How does a small protein grip a surface where exposed glycines and greasy side chains lie among charges of both signs? That is the chemical problem posed by this site on an aminomethyltransferase C-terminal domain-containing protein from Gammaproteobacteria. The structures and outcomes here are all computed predictions, untested by experiment.

The target sequence is: MARKQTRKLVGFKLDAKSARPLEGHIVLSSSTQADCAITGNVTSCEYSSTLGANIGMAFVGIEQHDVGTKFPIRVDHGEVVMAEVVNLPFYDADNARQEVL

The starting design, an 80-residue minibinder, is: GRRRFIHVVRASPENEAKARQIAEEARREYGAILVSITRVSADTLELVFEFASVNEAFDLVQDLGADPDFEALDMEPVRR

Predicted starting complex, target first:
């Protein structure tokens, strides 16, 4: 029996000029079609003026979950955009004693 | 709200019955409602499903991909 594939929920960022993914757009194993497999999906994405970027959440494959890893998302019309895994929470990297974000 | 997704799969005509079987199992297992099946080329089907959440939509991608007679090519949200 093939082992069940595990996905990881990650936060991600995208360049503000990229096409913005929607819930349900897929994460691919590779940006080229010859090597593509579906490894996950976007659960949310919104523009953040604080960060100057599109940010969101996605399930990604195990090989794609480390902070700083870039991964492809297929959006409408076959277009692929490249997202980067970021730490969560998006806003609290250096202020652990602040109120909840 | 319930959401609709288009699942695009490579499946030969002789394997369409398997696709319907997987759809019926998905309905029973997690409430996936098959809305339509459309053959869009000699080797490609589009299956439109309605789910309570995107998580079940991705579960269907895995179910379709588990059968060696299929290849899950895409999943897209249906736009209004």
């Amino acid at each position: 029996m093939a082992r069940k594939q595990t996905r990881k929920l990650v936060g991600f960022k995208l360049d503000a000029k990229s096409a913005r993914p929607l819930e349900g757009h897929i994460v691919l194993s590779s940006s080229t079609q010859a090597d593509c497999a579906i490894t996950g999906n976007v659960t949310s994405c919104e523009y953040s003026s604080t960060l100057g970027a599109n940010i969101g959440m996605a399930f990604v494959g195990i090989e794609q979950h480390d902070v700083g890893t870039k991964f492809p998302i297929r959006v409408d019309h076959g277009e692929v955009v490249m997202a980067e895994v970021v730490n969560l929470p998006f806003y609290d990297a250096d202020n652990a004693r602040q109120e909840v974000l | 709200g319930r959401r609709r997704f288009i699942h695009v799969v490579r499946a030969s005509p002789e394997n369409e019955a398997k696709a319907r079987q997987i759809a019926e199992e998905a309905r029973r297992e997690y409430g996936a409602i098959l809305v339509s099946i459309t053959r869009v080329s000699a080797d490609t089907l589009e299956l439109v499903f309605e789910f309570a959440s995107v998580n079940e939509a991705f579960d269907l991608v895995q179910d379709l991909g588990a059968d060696p007679d299929f290849e899950a090519l895409d999943m897209e949200p249906v736009r209004r």

The site includes target strand residues G24, H25, I26, G40, N41, R74 and D76, and loop residues R7, L22, E23 and I38. The binder meets it with strand 1, helix 2 and strand 4. Each trial alters the parent, meaning the best design so far, and is compared with it. Substitutions always name binder residues, and target residues are labelled as such.

Q: In trial 1, is R3A/F5G/L73I/D74P predicted to make this a weaker binder?

A: Yes, much weaker, and the variant cannot be placed reliably. In the parent, R3 and F5 on strand 1 meet target E23 and G24, while L73 and D74 on strand 4 hold target R74 through a backbone hydrogen bond and a salt bridge. Two charges and a ring disappear, and proline may distort the strand, so no single cause stands out.

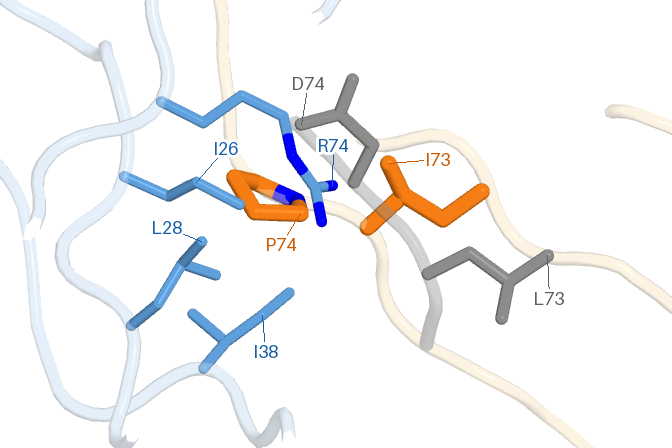
D74P and L73I laid onto the parent's pose near target I26, I38 and R74, with old side chains gray, new ones orange and target residues blue. Here and below, any dashes link polar atoms that lie close in one sampled model; the text follows the consensus of the predictions, so the two can differ.

Q: What consequence does F5Y have for binding in trial 2?

A: Predicted binding becomes much stronger. Either ring on strand 1 rests against target G24, where the absence of a side chain lets a flat group approach the backbone. That unchanged contact does not explain the gain, though the added hydroxyl may suit the polar surroundings. F5Y is carried forward.

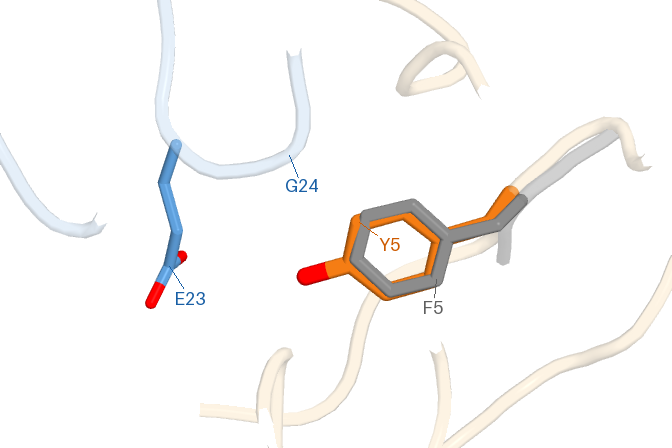
F5Y beside target E23 and G24.

Q: Is binding diminished in the R3K/E76R variant of trial 3?

A: No, it is predicted to be enhanced. K3 keeps the salt bridge to target E23 and also lies against that residue. On strand 4, E76 sits near a like charge, target D76, whereas R76 only grazes target G24, H25 and D76. Relief of repulsion is plausible, but neither substitution is tested alone. Both join the parent.

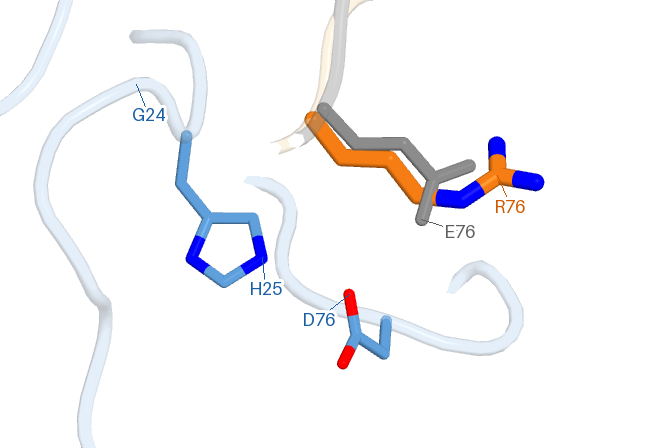
E76R beside target G24, H25 and D76.

Q: What does V54Y do to affinity in trial 4?

A: It lowers predicted affinity sharply. V54 on helix 2 fits against target E23. The larger tyrosine instead touches target F59 and hydrogen-bonds to target N41, and the binder shifts. New hydrogen bonds form from N55 and Q62, but K3 loses target E23 and Y5 leaves target G24. The new contacts apparently cannot repay those losses.

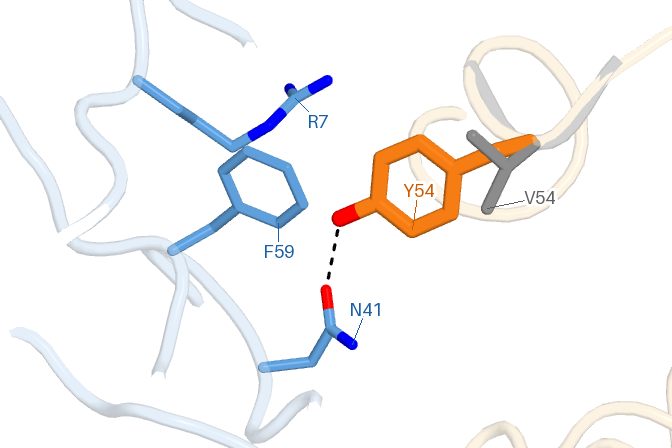
V54Y near target R7, N41 and F59, with the parent laid onto the new pose.

Q: Does K3F, in trial 5, make this a weaker binder?

A: Yes, far weaker in the prediction, with no dependable pose. Lysine offers target E23 a flexible chain and a positive tip. A rigid, oily ring probably suits that acidic neighbor poorly, quite apart from giving up the salt bridge.

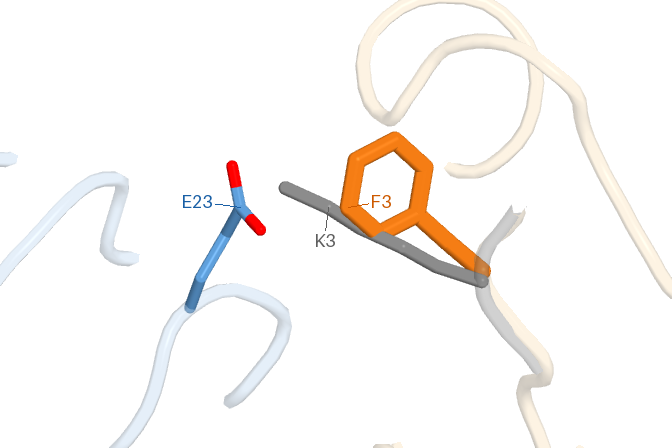
K3F beside target E23, laid onto the parent's pose.

Q: What follows for binding from M75S in trial 6?

A: Modelled binding becomes much weaker, and the binder's position is uncertain. M75 reaches from strand 4 to cover target G24 and I26. Serine is short and polar, and probably leaves this hydrophobic patch unfilled.

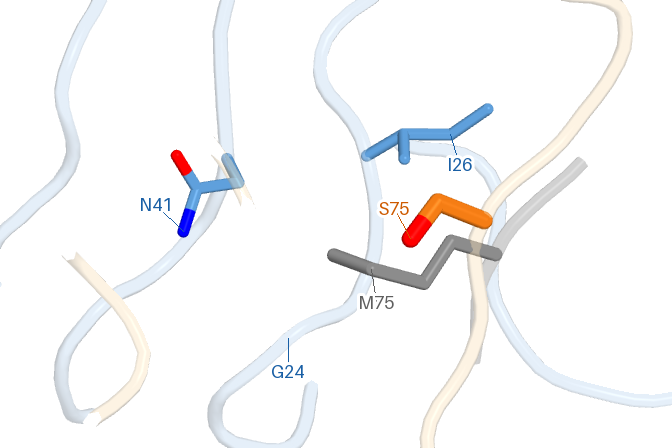
M75S beside target G24, I26 and N41.

Q: Is binding diminished with K3Y/D63F in trial 7?

A: Yes, greatly diminished in the prediction, and no clear pose emerges. Aromatic rings replace two salt-bridging residues: K3, paired with target E23, and D63 on helix 2, paired with target R3. The result echoes K3F, although D63F may contribute.

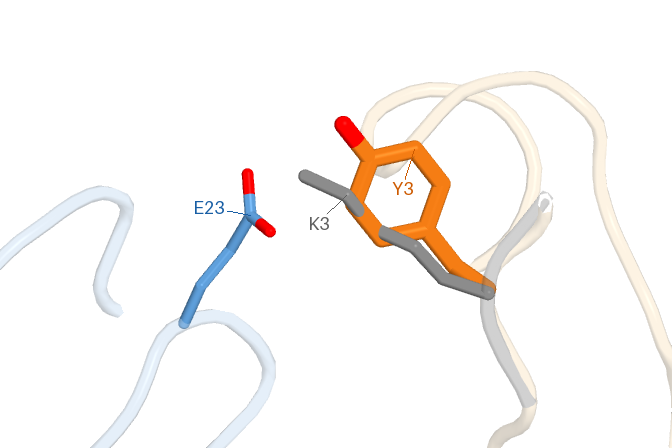
K3Y beside target E23, laid onto the parent's pose.

Q: What does D59K do to affinity in trial 8?

A: Nothing meaningful; predicted affinity holds steady. D59 on helix 2 touches target R3 and makes a backbone hydrogen bond with it, while lysine finds no lasting partner. That contact seems dispensable. The parent stays as it is.

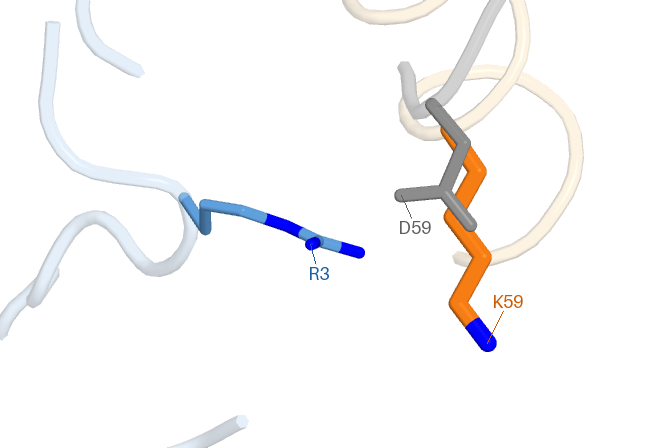
D59K beside target R3.

Q: In trial 9, does F58R/Q62D/R76T/R79L weaken the binder?

A: Yes, the predicted loss is large, and the pose is unresolved. In the parent, F58 on helix 2 nestles among target R7, I38, G40 and N41, and arginine would bring positive charge beside target R7. R79L also removes a loop residue's salt bridge to target D76, while Q62 and R76 have only glancing contacts to lose. F58R is a likely culprit, but is not isolated.

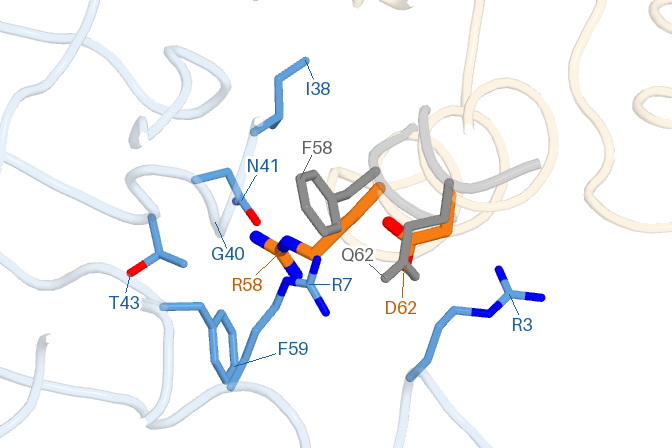
F58R and Q62D near target R3, R7, I38, G40 and N41, laid onto the parent's pose.

Q: What consequence does F58H/D63E have in trial 10?

A: Binding is predicted to become much weaker. The smaller, more polar histidine keeps target R7 and G40 but loses target I38 and N41. E63, despite retaining the charge, fails to keep the salt bridge to target R3. Poorer coverage at position 58 may matter, though the two effects cannot be separated.

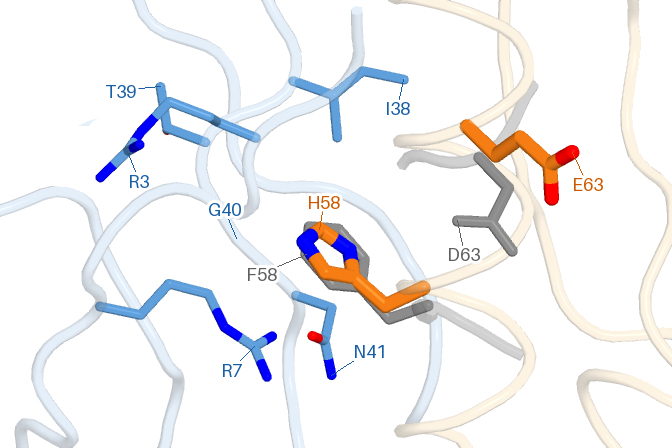
F58H and D63E near target R3, R7, I38, G40 and N41.

Q: Is binding diminished in the N55H/F58Y/Q62M/A72M variant of trial 11?

A: No, predicted binding is about the same. Y58 keeps the phenylalanine's contacts and adds a hydrogen bond to the backbone of target G40. Also on helix 2, H55 settles against target F59 and M62 against target Q5, while position 72 on strand 4 still just brushes target I38. A six-membered ring seems to suit position 58, but the extra contacts bring no net gain and the parent is retained.

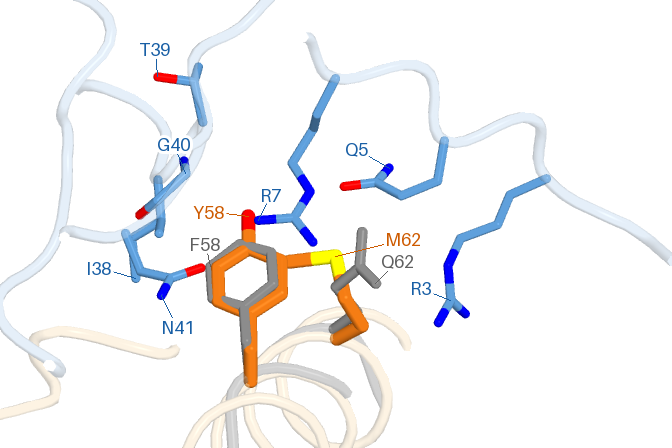
F58Y and Q62M near target Q5, R7, I38, G40 and N41.

Q: What does D74W do to affinity in trial 12?

A: It lowers predicted affinity greatly, leaving no trustworthy pose. The small aspartate on strand 4 pairs with target R74. Tryptophan removes that charge and adds considerable bulk, and either change could be responsible.

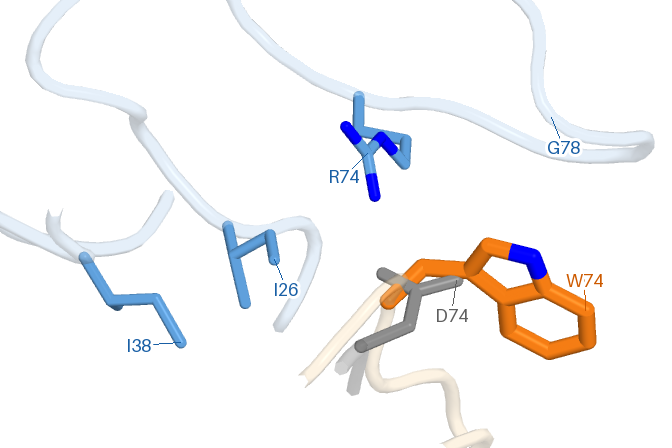
D74W beside target I26, I38 and R74.

Q: Does Q62K make this a weaker binder in trial 13?

A: Yes, much weaker as modelled, with the binder's placement in doubt. Q62 hardly reaches target R3, so lost contact explains little. Since methionine is tolerated here in trial 11, the likelier trouble is a new positive charge near target R3 and R7.

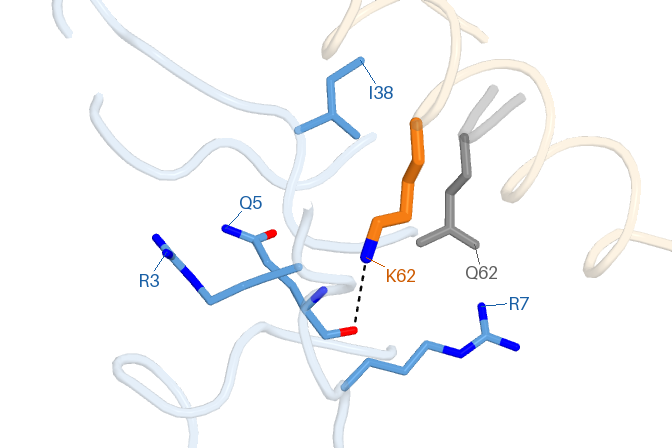
Q62K beside target R3, Q5 and R7.

Q: What consequence does D59Y/V61T/L73F/R79E have in trial 14?

A: Predicted binding becomes far weaker. On helix 2, V61 lies snugly against target I38, which the more polar threonine only skims. R79E turns a salt bridge with target D76 into a meeting of like charges. Y59 trades target R3 for target K4, and F73 preserves the backbone hydrogen bond to target R74. V61T and R79E look the most suspect, though neither is tested alone.

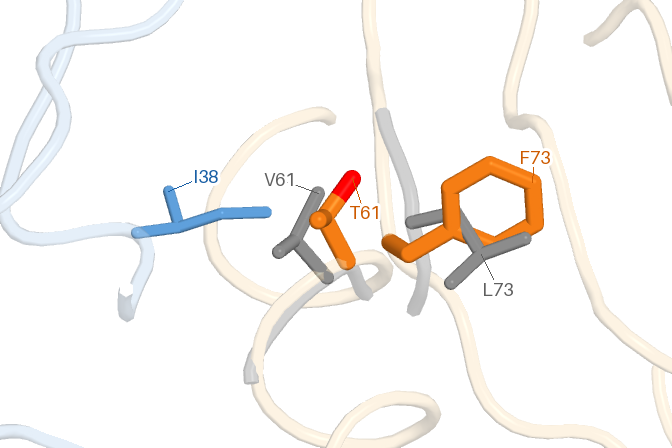
L73F and V61T near target I38.

Q: Is binding diminished by D74S/P77L in trial 15?

A: Yes, it is predicted to fall steeply. S74 gives up the salt bridge to target R74 and touches target G24. P77 on strand 4 fits against target L22, G24 and H25, but leucine merely grazes target E23. The binder shifts, so that E71 and A72 engage target R74 while K3, Y5 and V54 lose their hold on target E23 and G24. The original pair probably helps fix the strand's alignment.

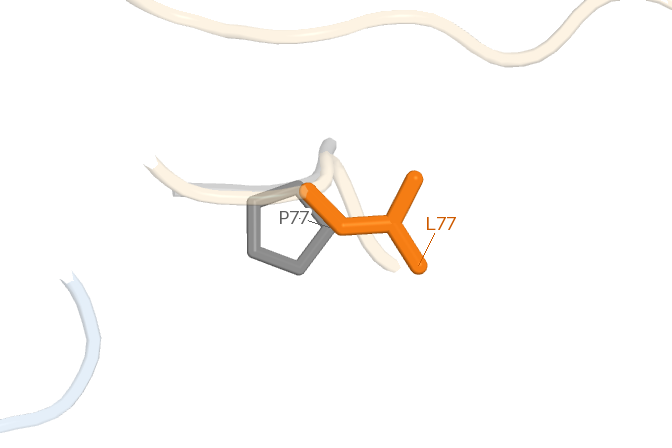
P77L with the parent laid onto the new pose, and no target residue near enough to draw.

Q: What does Q62E/M75V do to affinity in trial 16?

A: It lowers predicted affinity a great deal, and no firm pose is found. Q62 has only a faint contact with target R3 to lose. Valine is hydrophobic but probably too short to cover target G24 and I26 as M75 does. That reading agrees with M75S, although Q62E is also present.

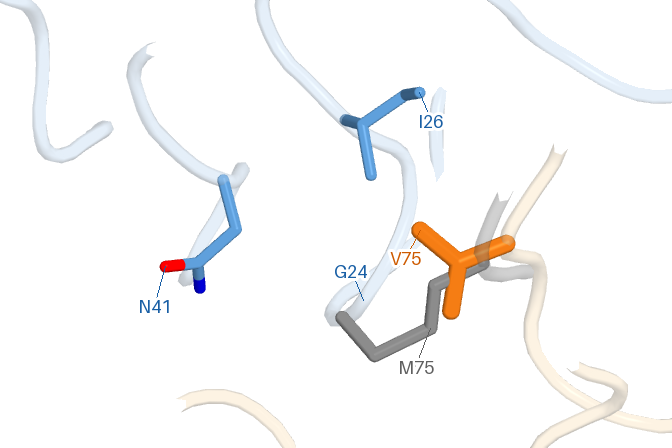
M75V near target G24, I26 and N41, laid onto the parent's pose.

Q: In trial 17, does K3Q/V61L/Q62E/D63A make this a weaker binder?

A: Not weaker, just about equivalent in the prediction. Q3 and A63 give up the salt bridges to target E23 and R3, while E62 gains one to target R7 and L61 maintains contact with target I38. Gains may offset losses. This suggests that K3F suffers from more than lost charge, and points toward M75V in trial 16. The parent is kept.

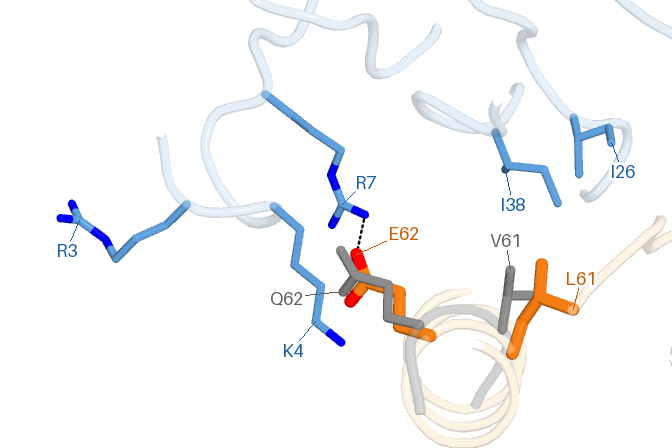
V61L and Q62E near target R3, R7, I26 and I38.

Q: What consequence does V40K/D59M/D67N/F70L have in trial 18?

A: Predicted binding becomes stronger. Position 40 on strand 2 and loop positions 67 and 70 make no sustained target contact before or after, and M59 drops the contact with target R3. The contacts do not explain the improvement, which might arise within the binder's own fold. All four are carried forward together.

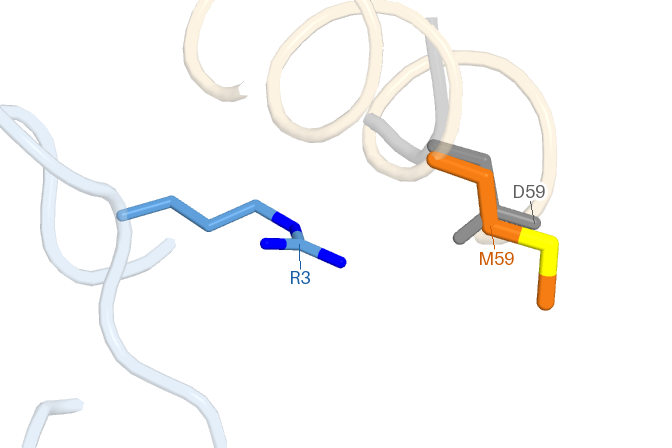
D59M beside target R3.

The best design overall combines F5Y, R3K/E76R and V40K/D59M/D67N/F70L. It is predicted to bind far better than the start, with a confidently modelled interface in which Y5 also hydrogen-bonds to target E23.

Its sequence is: GRKRYIHVVRASPENEAKARQIAEEARREYGAILVSITRKSADTLELVFEFASVNEAFMLVQDLGANPDLEALDMRPVRR

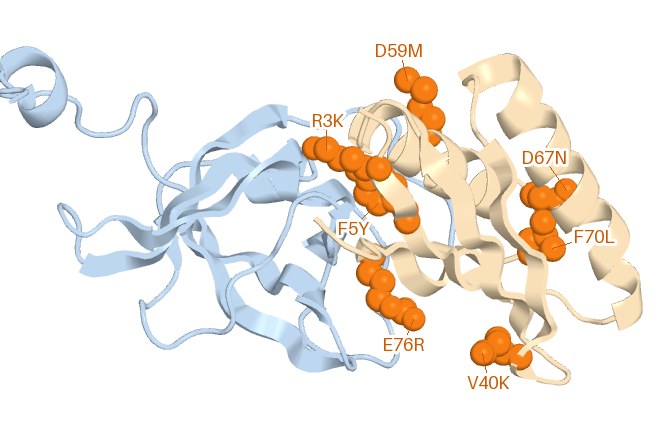
The whole final complex, with the target pale blue, the binder pale orange and side chains that differ from the start shown as orange spheres.

For this target, the predictions favor covering its glycines and hydrophobic residues with well-sized side chains. That means tyrosine at binder position 5 over target G24, methionine at 75 across target G24 and I26, and phenylalanine or perhaps tyrosine at 58 over target I38 and G40. They also favor a compact valine at 54, valine or leucine at 61, and the proline at 77.

Around this core, they favor lysine at binder position 3 for target E23, and aspartate at 74 for target R74, beside the backbone hydrogen bond from position 73. Position 59 appears permissive. The predictions argue against aromatic rings at 3, 54 and 74, short side chains at 75 and lysine at 62. Less certainly, they disfavor histidine or arginine at 58 and acidic residues facing target D76.